Building an antibody against Cx9C motif-containing protein 4, round by round

Our target was a leotiomycete mitochondrial protein, Cx9C motif-containing protein 4, or one domain of it: MPLKNDIATEQPCHSKACAIQDCLAKNNYSEEKCRSQVDALYDCCNAFYEKNGDDATSVSCPKAHLLRLKMKQRSEERQA

The starting binder was an antibody Fv, its heavy-chain and light-chain variable domains numbered sequentially from 1: VH: EVQLVESGGGLIQPGGSLRLSCAASGFTLFNFEMSWVRQAPGKGLEWVSVIEEDGSTYYADSVKGRFTISRDNSKNTLYLQMSSLRAEDTAVYYCARIIFHLFDYWGQGTMVTVSS VL: DIQMTQSPFTLSASVGDRVTITCRASQSIYSYLNWYQQKPGKAPKLLIYAADRLDSGVPSRFSGSESGTDFTLTISSLQPEDFATYYCQQTYSSPRTFGQGTKVEIK

Here is the predicted structure of the unmutated complex.
Amino acid sequence: MPLKNDIATEQPCHSKACAIQDCLAKNNYSEEKCRSQVDALYDCCNAFYEKNGDDATSVSCPKAHLLRLKMKQRSEERQA
Amino acid sequence: EVQLVESGGGLIQPGGSLRLSCAASGFTLFNFEMSWVRQAPGKGLEWVSVIEEDGSTYYADSVKGRFTISRDNSKNTLYLQMSSLRAEDTAVYYCARIIFHLFDYWGQGTMVTVSS
Amino acid sequence: DIQMTQSPFTLSASVGDRVTITCRASQSIYSYLNWYQQKPGKAPKLLIYAADRLDSGVPSRFSGSESGTDFTLTISSLQPEDFATYYCQQTYSSPRTFGQGTKVEIK
Repeated sequence: MPLKNDIATEQPCHSKACAIQDCLAKNNYSEEKCRSQVDALYDCCNAFYEKNGDDATSVSCPKAHLLRLKMKQRSEERQA
Repeated sequence: EVQLVESGGGLIQPGGSLRLSCAASGFTLFNFEMSWVRQAPGKGLEWVSVIEEDGSTYYADSVKGRFTISRDNSKNTLYLQMSSLRAEDTAVYYCARIIFHLFDYWGQGTMVTVSS
Repeated sequence: DIQMTQSPFTLSASVGDRVTITCRASQSIYSYLNWYQQKPGKAPKLLIYAADRLDSGVPSRFSGSESGTDFTLTISSLQPEDFATYYCQQTYSSPRTFGQGTKVEIK
């Protein structure tokens, strides 16, 4: 299972963060063109925090409260 | 298109104060980490400060207590308030945007000269 | 704070030479390491991110590698436009420190 495997590694969600960086480099740093990769990281980070608590850390993930703000913003963009 | 334009540099005496501005266009500044990086003439790059999306700030030891990073959402502008300036603060100051650990856009820099 | 020790400080080379620049991190930074090229009077330009990934438009003669806390930038066949100063930067944690720089000069 991709999310479980990714959150249980030494560098939780690292593959998703790398995918974003690769996409940005290919697309002249246009986040709009990389939103699917961004959403995949956020889903991975959310699963990481659900399993480990908000006090856990991963370099690839925003802080838990910022993650939730970012996911809310993304959800609102998709509904608009 | 994304642009970062620094301003506010100049000549100042030691002990003086100066505020640098970095006007952002093409993106909403509050949605990104933003950083100041400086370079003394003929020297290497030195990371100075960062402000994260949640407003958390961090500083290099060399400037702690003297410099304050801030931003103004209504003007889409990043600031560096510098006080108690020293000769060793003489440098070109760049602002940079950070996205997923990438410093992807840099301004042209603004020169600060601290001299008696 | 994480210190980045870059070497050499200055490197003299001829067009066509293979050039290797190294950085050592004072602790694990995983692959959160960028390489930059800077020419006089210009802002730094990103060459490599994530230790070994080339930014778009960077020639394939540039490559990066990592082993533990040791990172290298290699230019396989130096070109005239490659005479510049190169910096590594760790982006693992704040302060996001730079190496001291390596000036690549024409021999």

The site combined a helical surface with nearby loops. Target I20, L24, V38 and L41 formed a greasy patch, with Q21 and Y29 beside it. Around them lay charge: basic K63 and K70 towards the heavy chain, acidic D22 towards the light chain. In the starting model, heavy-chain F100 sat on the greasy patch, heavy-chain E52 and D54 paired with K63, and light-chain Y49 and R53 held D22. All of this, structures and outcomes alike, was computed; nothing was measured, and whether any design binds is unknown.

The first round took two replacements in CDR-H3, heavy-chain F100→W/L102→I. F100 rested on target I20, V38 and L41, while L102 touched Q21, L24 and Y29. The pair scored above the starting design and became the working design. W100 covered the same patch, reached L24 and Y42 as well, and hydrogen-bonded to E31; I102 kept Q21 and Y29 but let go of L24. The larger aromatic surface of tryptophan may have helped, though the two changes arrived together.

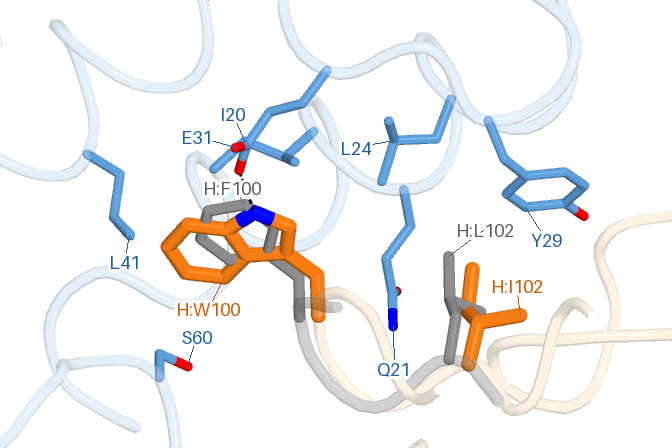
Heavy-chain F100→W/L102→I, old side chains gray and new ones orange, near target I20, Q21, L24, Y29, E31, L41 and S60 in blue. The close-ups each come from a single predicted structure, whose polar contacts are dashed; the text counts only contacts that most of the models share.

Next came heavy-chain D104→P, in CDR-H3, with light-chain S31→D/D55→N, in CDR-L1 and CDR-L2. D104 lay against Y29, S31 made only slight contact with H14, and D55 both hydrogen-bonded to Y29 and rested on it. The result was a predicted gain, and all three were carried forward. P104 stayed against Y29, D31 now hydrogen-bonded to H14, and N55 kept its bond to Y29. The contacts don't say which of the three mattered.

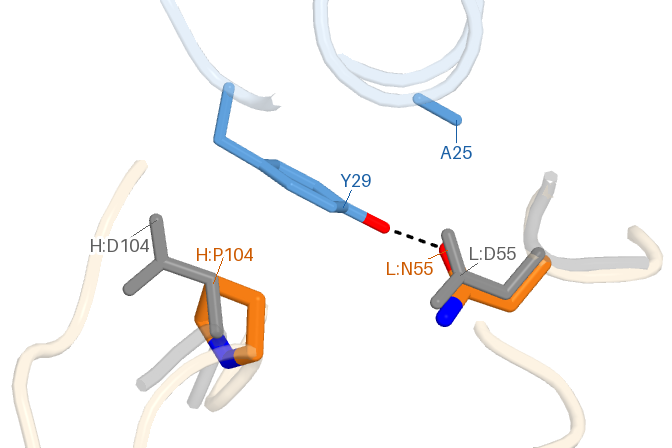
Light-chain D55→N and heavy-chain D104→P near target A25 and Y29.

Then the light chain took Y49→R/Y92→H. Y49, a framework residue, covered Q21 and A25 and hydrogen-bonded to D22; Y92, in CDR-L3, sat against V59. This version scored below the working design, which stood unchanged. R49 formed a salt bridge with D22 but lost A25, and H92 still met V59. Perhaps the added charge did not make up for the lost aromatic surface.

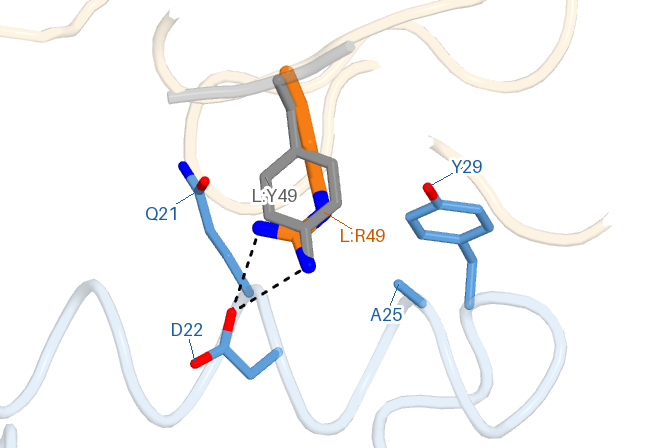
Light-chain Y49→R near target Q21, D22, A25 and Y29.

Three CDR-H3 replacements followed: heavy-chain R97→L/I102→N/P104→I. R97 hydrogen-bonded to the backbone of Y29, I102 covered Q21 and Y29, and P104 touched Y29. A predicted loss, so the working design stayed put. L97 made no lasting contact, N102 only grazed its old neighbors, and I104 held on to Y29. Losing a hydrogen bond at 97 and greasy surface at 102 are both plausible reasons.

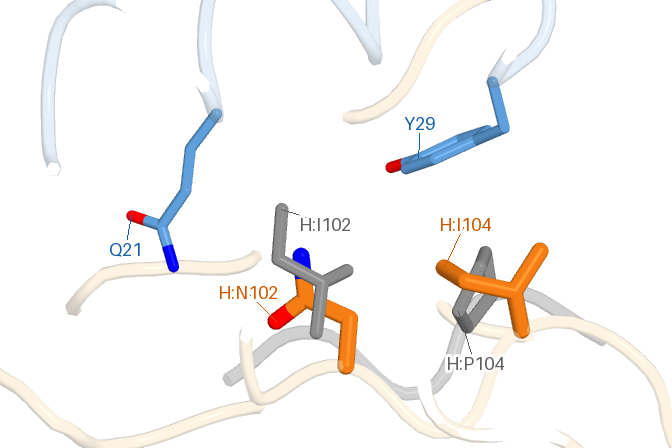
Heavy-chain I102→N/P104→I near target Q21 and Y29.

In the next round the light chain received Y30→L/R53→V. Y30 rested on Q11, and R53 paired with D22 through a salt bridge. The outcome fell below the working design, and neither replacement was kept. L30 reached both Q11 and H14, but V53 had little left to do with D22. Removing a positive charge that faced an acidic residue is the likelier cause, though the round did not separate the two.

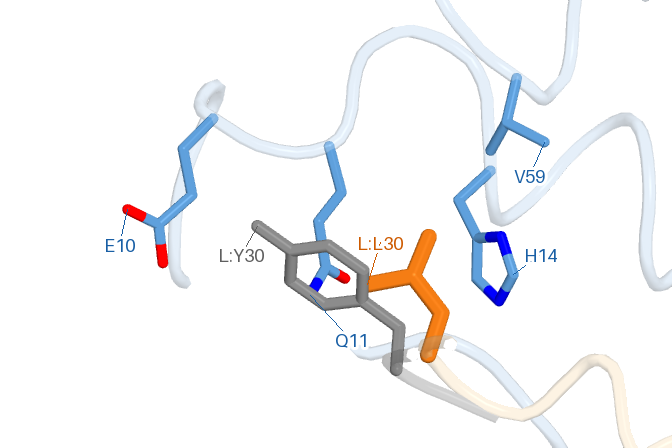
Light-chain Y30→L near target E10, Q11, H14 and V59.

Heavy-chain I102→T was then paired with light-chain Y49→H. I102 covered Q21 and Y29; Y49 lay over Q21 and A25 and bonded to D22. Predicted binding got worse, and the working design held. T102 kept Y29 but not Q21. H49 gained hydrogen bonds to Q21 and Y29 while losing the one to D22. On contacts alone H49 looked well placed, so they don't fully explain the loss.

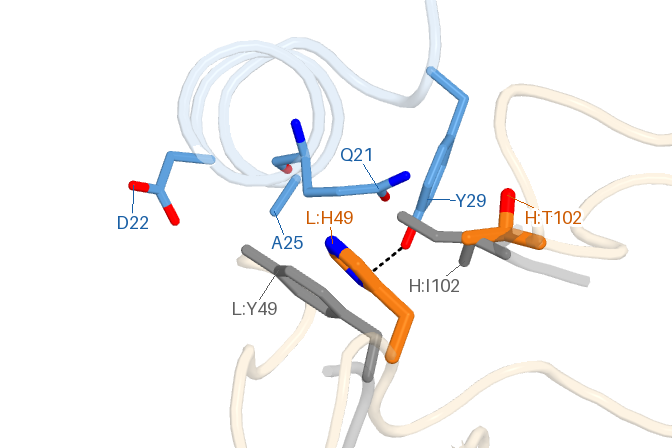
Light-chain Y49→H and heavy-chain I102→T near target Q21, D22, A25 and Y29.

The following round changed CDR-H2 and the light chain together: heavy-chain D54→N/S56→T with light-chain S56→T. Heavy-chain D54 made a salt bridge with K63 and a hydrogen bond to H65, heavy-chain S56 hydrogen-bonded to K63, and light-chain S56 hardly met A25. It scored below the working design and was dropped. Neither new heavy-chain residue held K63, and E52 lost its salt bridge there too; light-chain T56 did bond to the backbone of A25. Less negative charge facing a lysine would fit the drop.

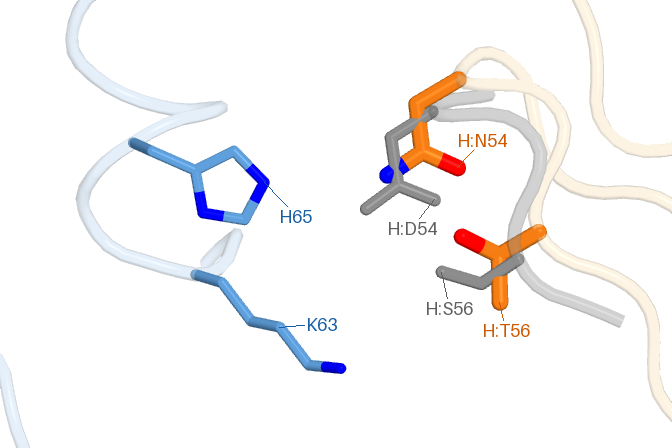
Heavy-chain D54→N/S56→T near target K63 and H65.

Now light-chain I29→V/D31→S/N55→D. I29 had no lasting contact with the target, D31 held H14, and N55 hydrogen-bonded to Y29. There was no clear change, and the working design was retained. V29 and S31 made no lasting contacts, while D55 kept the bond to Y29 and rested on it as well. Losing D31's grip on H14 brought no visible penalty in this combination.

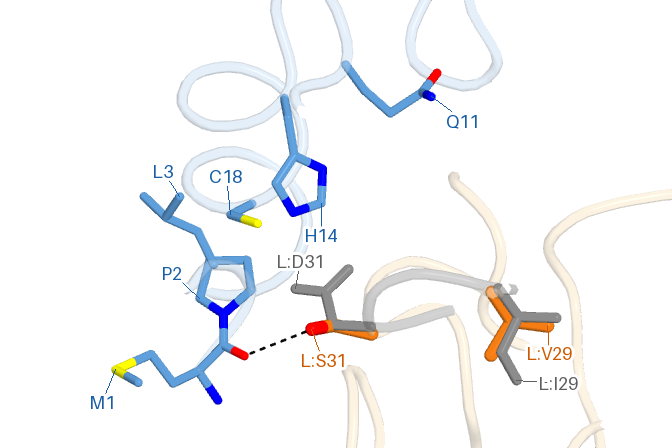
Light-chain I29→V/D31→S near target M1, P2, L3, Q11, H14 and C18.

The next pair was heavy-chain Y58→F with light-chain Y32→R. Y58 only brushed K63. Y32 lay against H14 and V59 and hydrogen-bonded to S60. This was a predicted loss, and the working design remained. F58 made no lasting contact; R32 kept V59 and bonded to Q21, but gave up H14 and S60. Trading an aromatic ring for a charged chain probably suited this spot poorly.

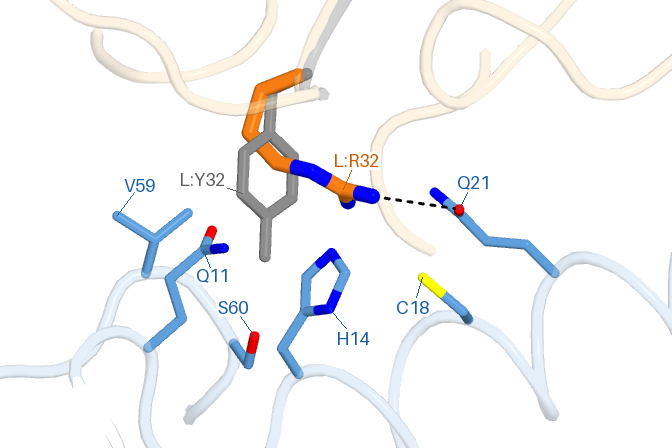
Light-chain Y32→R near target Q11, H14, C18, Q21, V59 and S60.

Heavy-chain Y105→F went in with light-chain D31→G. Y105 hydrogen-bonded to the backbone of N28 and touched Y29, and D31 held H14. The score came out level with the working design, which was kept. F105 still lay against Y29 without the bond to N28, and G31 left H14, though light-chain Y32 then bonded to it. The aromatic ring at 105 may count for more than its hydroxyl.

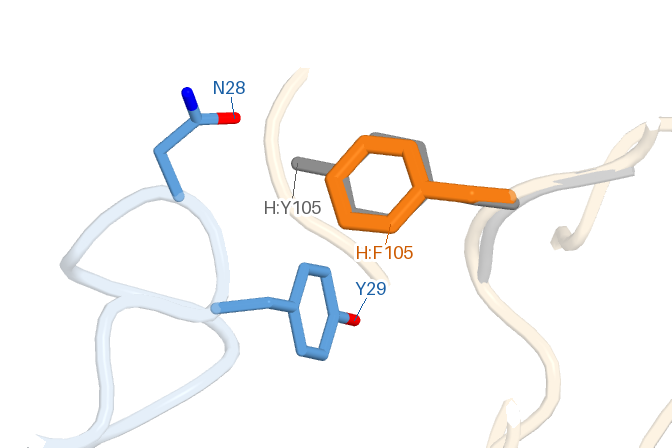
Heavy-chain Y105→F near target N28 and Y29.

Heavy-chain S56→E/I99→T came next. S56 hydrogen-bonded to K63; I99 rested on L24 and Y29. Nothing much moved in the prediction, and the working design carried on. E56 formed a salt bridge with K63, as opposite charges would allow, while T99 had only a light touch on L24. A gain at one position may have offset a cost at the other, but the pair can't show that.

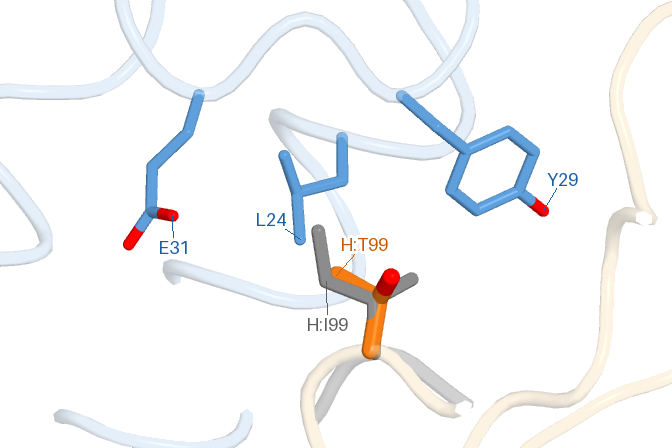
Heavy-chain I99→T near target L24, Y29 and E31.

Heavy-chain W100→F then returned a starting residue, alongside light-chain N55→D, which returned another. W100 covered I20, L24, V38, L41 and Y42, hydrogen-bonded to E31, and bonded to Q21 through its own backbone. The design ranked about even with the working design, so W100 and N55 stayed. F100 kept most of the greasy patch and the backbone bond, losing Y42 and E31; D55 kept Y29. Either aromatic ring seems to fill this patch, so the first round's gain can't be pinned on W100.

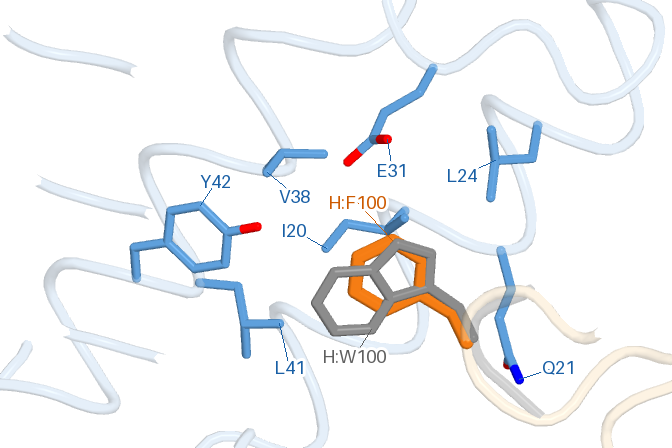
Heavy-chain W100→F near target I20, Q21, L24, E31, V38, L41 and Y42.

Heavy-chain R97→M joined light-chain Y32→F/Y49→R. R97 bonded to the backbone of Y29, Y32 to S60, and Y49 to D22; the two tyrosines also covered H14, V59, Q21 and A25. The trio scored below the working design and went no further. M97 found no lasting contact, F32 kept H14 and V59 but lost S60, and R49 paired with D22 without touching A25. Lost polar contacts at 97 and 32 offer one explanation.

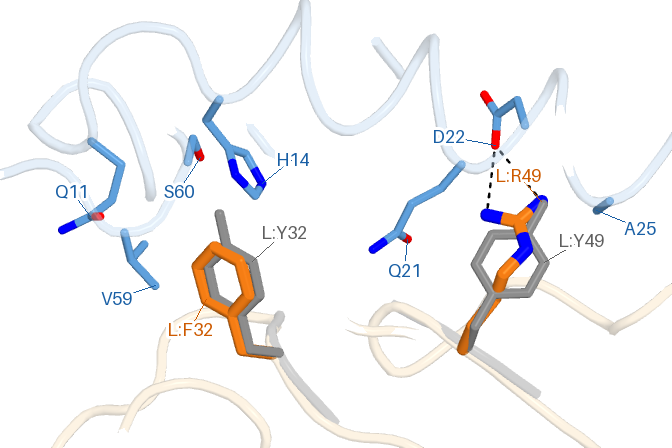
Light-chain Y32→F/Y49→R near target Q11, H14, Q21, D22, A25, V59 and S60.

Heavy-chain H101→Y/Y105→L followed. H101 hydrogen-bonded to the backbone of V59, and Y105 to that of N28, while also touching Y29. Predicted binding worsened, and the working design was untouched. Y101 gathered H14, A17, V59 and S60, yet L105 met nothing, and the whole pose shifted: W100 lost Q21, L24 and E31. The bulk of tyrosine at 101 may have forced that shift.

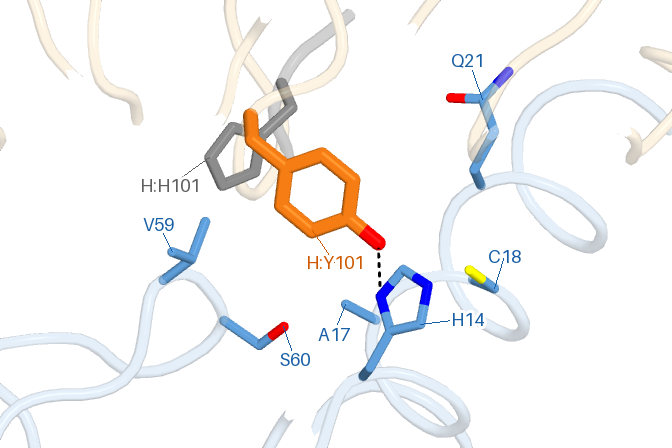
Heavy-chain H101→Y near target H14, A17, C18, Q21, V59 and S60.

Then heavy-chain S56→D with light-chain Y32→W. S56 hydrogen-bonded to K63; Y32 lay against H14 and V59 and bonded to S60. This round brought a predicted gain, and both replacements entered the working design. D56 made a salt bridge with K63, and W32 covered H14, V59 and S60 while hydrogen-bonding to Q11. The wider aromatic surface of W32 may have contributed, but the round gives neither change sole credit.

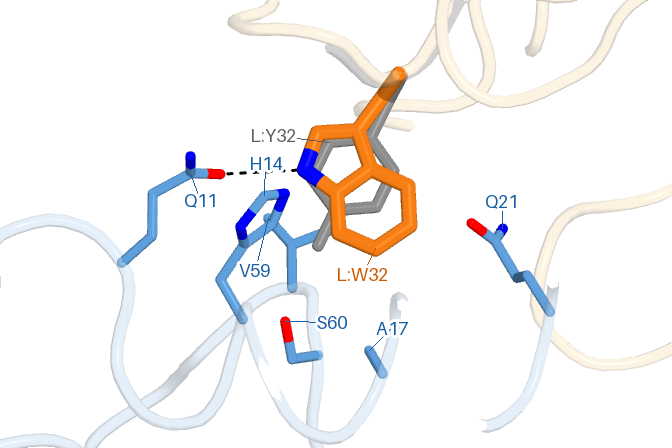
Light-chain Y32→W near target Q11, H14, A17, Q21, V59 and S60.

Three CDR-H3 replacements came next: heavy-chain I102→Q/P104→I/Y105→F. I102 covered Q21 and Y29, P104 touched Y29, and Y105 bonded to the backbone of N28. The score dropped below the working design, which stood. Q102 kept only Q21, I104 and F105 both lay against Y29, and R97 lost its bond there. A polar side chain at 102 is one likely cost.

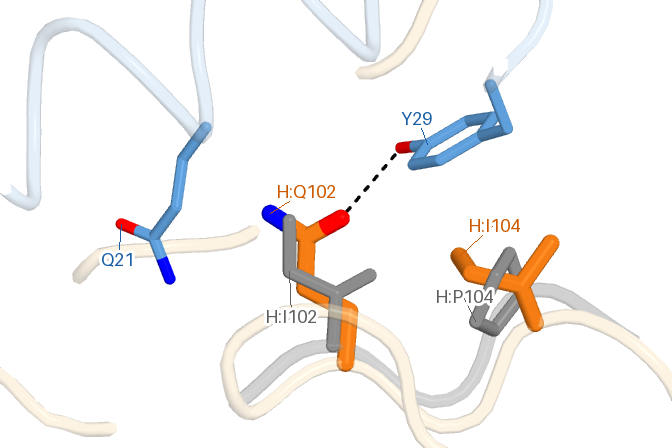
Heavy-chain I102→Q/P104→I near target Q21 and Y29.

Last, heavy-chain R97→W/I99→W. R97 hydrogen-bonded to the backbone of Y29, and I99 rested on L24. It was a predicted loss, and the working design was left as it stood. W97 lay against Y29, and W99 spread over L24, Y29, S30 and E31, but W100 lost its bond to E31 and Y105 its bond to N28. Two bulky rings may have crowded the loop, despite the added contact.

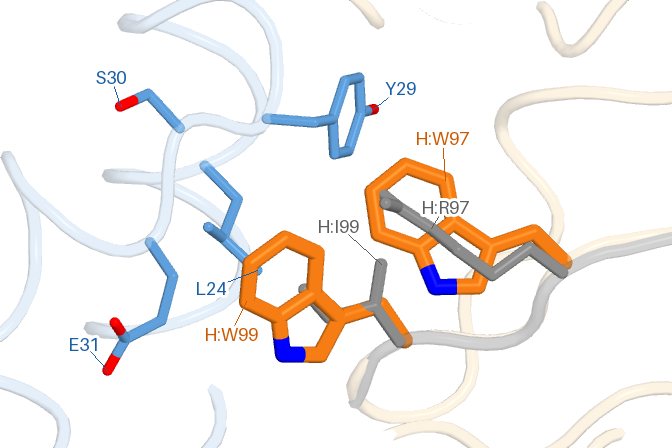
Heavy-chain R97→W/I99→W near target L24, Y29, S30 and E31.

The best design overall was therefore the one from the S56→D/Y32→W round, predicted to be far better than the start: VH: EVQLVESGGGLIQPGGSLRLSCAASGFTLFNFEMSWVRQAPGKGLEWVSVIEEDGDTYYADSVKGRFTISRDNSKNTLYLQMSSLRAEDTAVYYCARIIWHIFPYWGQGTMVTVSS VL: DIQMTQSPFTLSASVGDRVTITCRASQSIYDWLNWYQQKPGKAPKLLIYAADRLNSGVPSRFSGSESGTDFTLTISSLQPEDFATYYCQQTYSSPRTFGQGTKVEIK

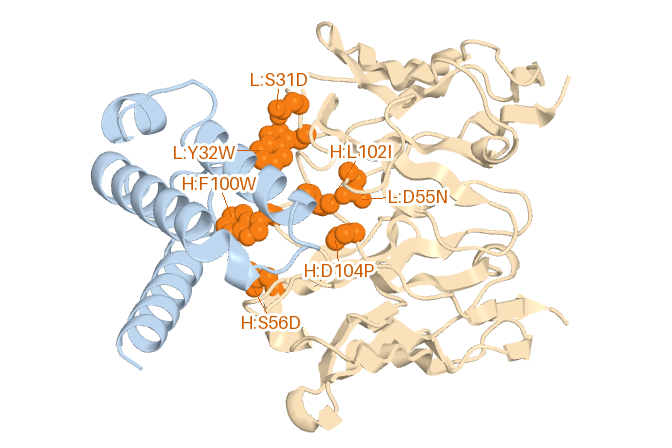
The whole final complex, target pale blue and binder pale orange, with the side chains that differ from the start as orange spheres.

So what does this target want from a binder? The predictions favor a large aromatic at heavy-chain 100, over I20, L24, V38 and L41; tryptophan and phenylalanine came out about even when compared in company. Beside it, heavy-chain 102 favors a greasy side chain, since asparagine, threonine and glutamine all appeared in losing combinations. Arginine at 97 is worth keeping for its bond to the backbone of Y29: leucine, methionine and tryptophan each featured in losses. Proline at 104 came in with a gain, and isoleucine there went with two losses, always in company.

Facing K63, the predictions favor acidic side chains at heavy-chain 52, 54 and 56. Aspartate at 56 came with a gain and glutamate with no clear change, so the charge is a sensible choice rather than a proven one. Against D22, they favor keeping light-chain R53, and Y49 over arginine or histidine. At light-chain 32, a broad aromatic that can also hydrogen-bond looks best, with tryptophan ahead of tyrosine, and arginine and phenylalanine only in losses. Light-chain 31 and 55 seem forgiving.

What to avoid, on these predictions, is polarity at heavy-chain 102, loss of acidic charge near K63, and extra bulk at heavy-chain 97, 99 or 101, where new contacts came at the expense of old ones. Most replacements were tested in company, so these remain leads to be tested one at a time.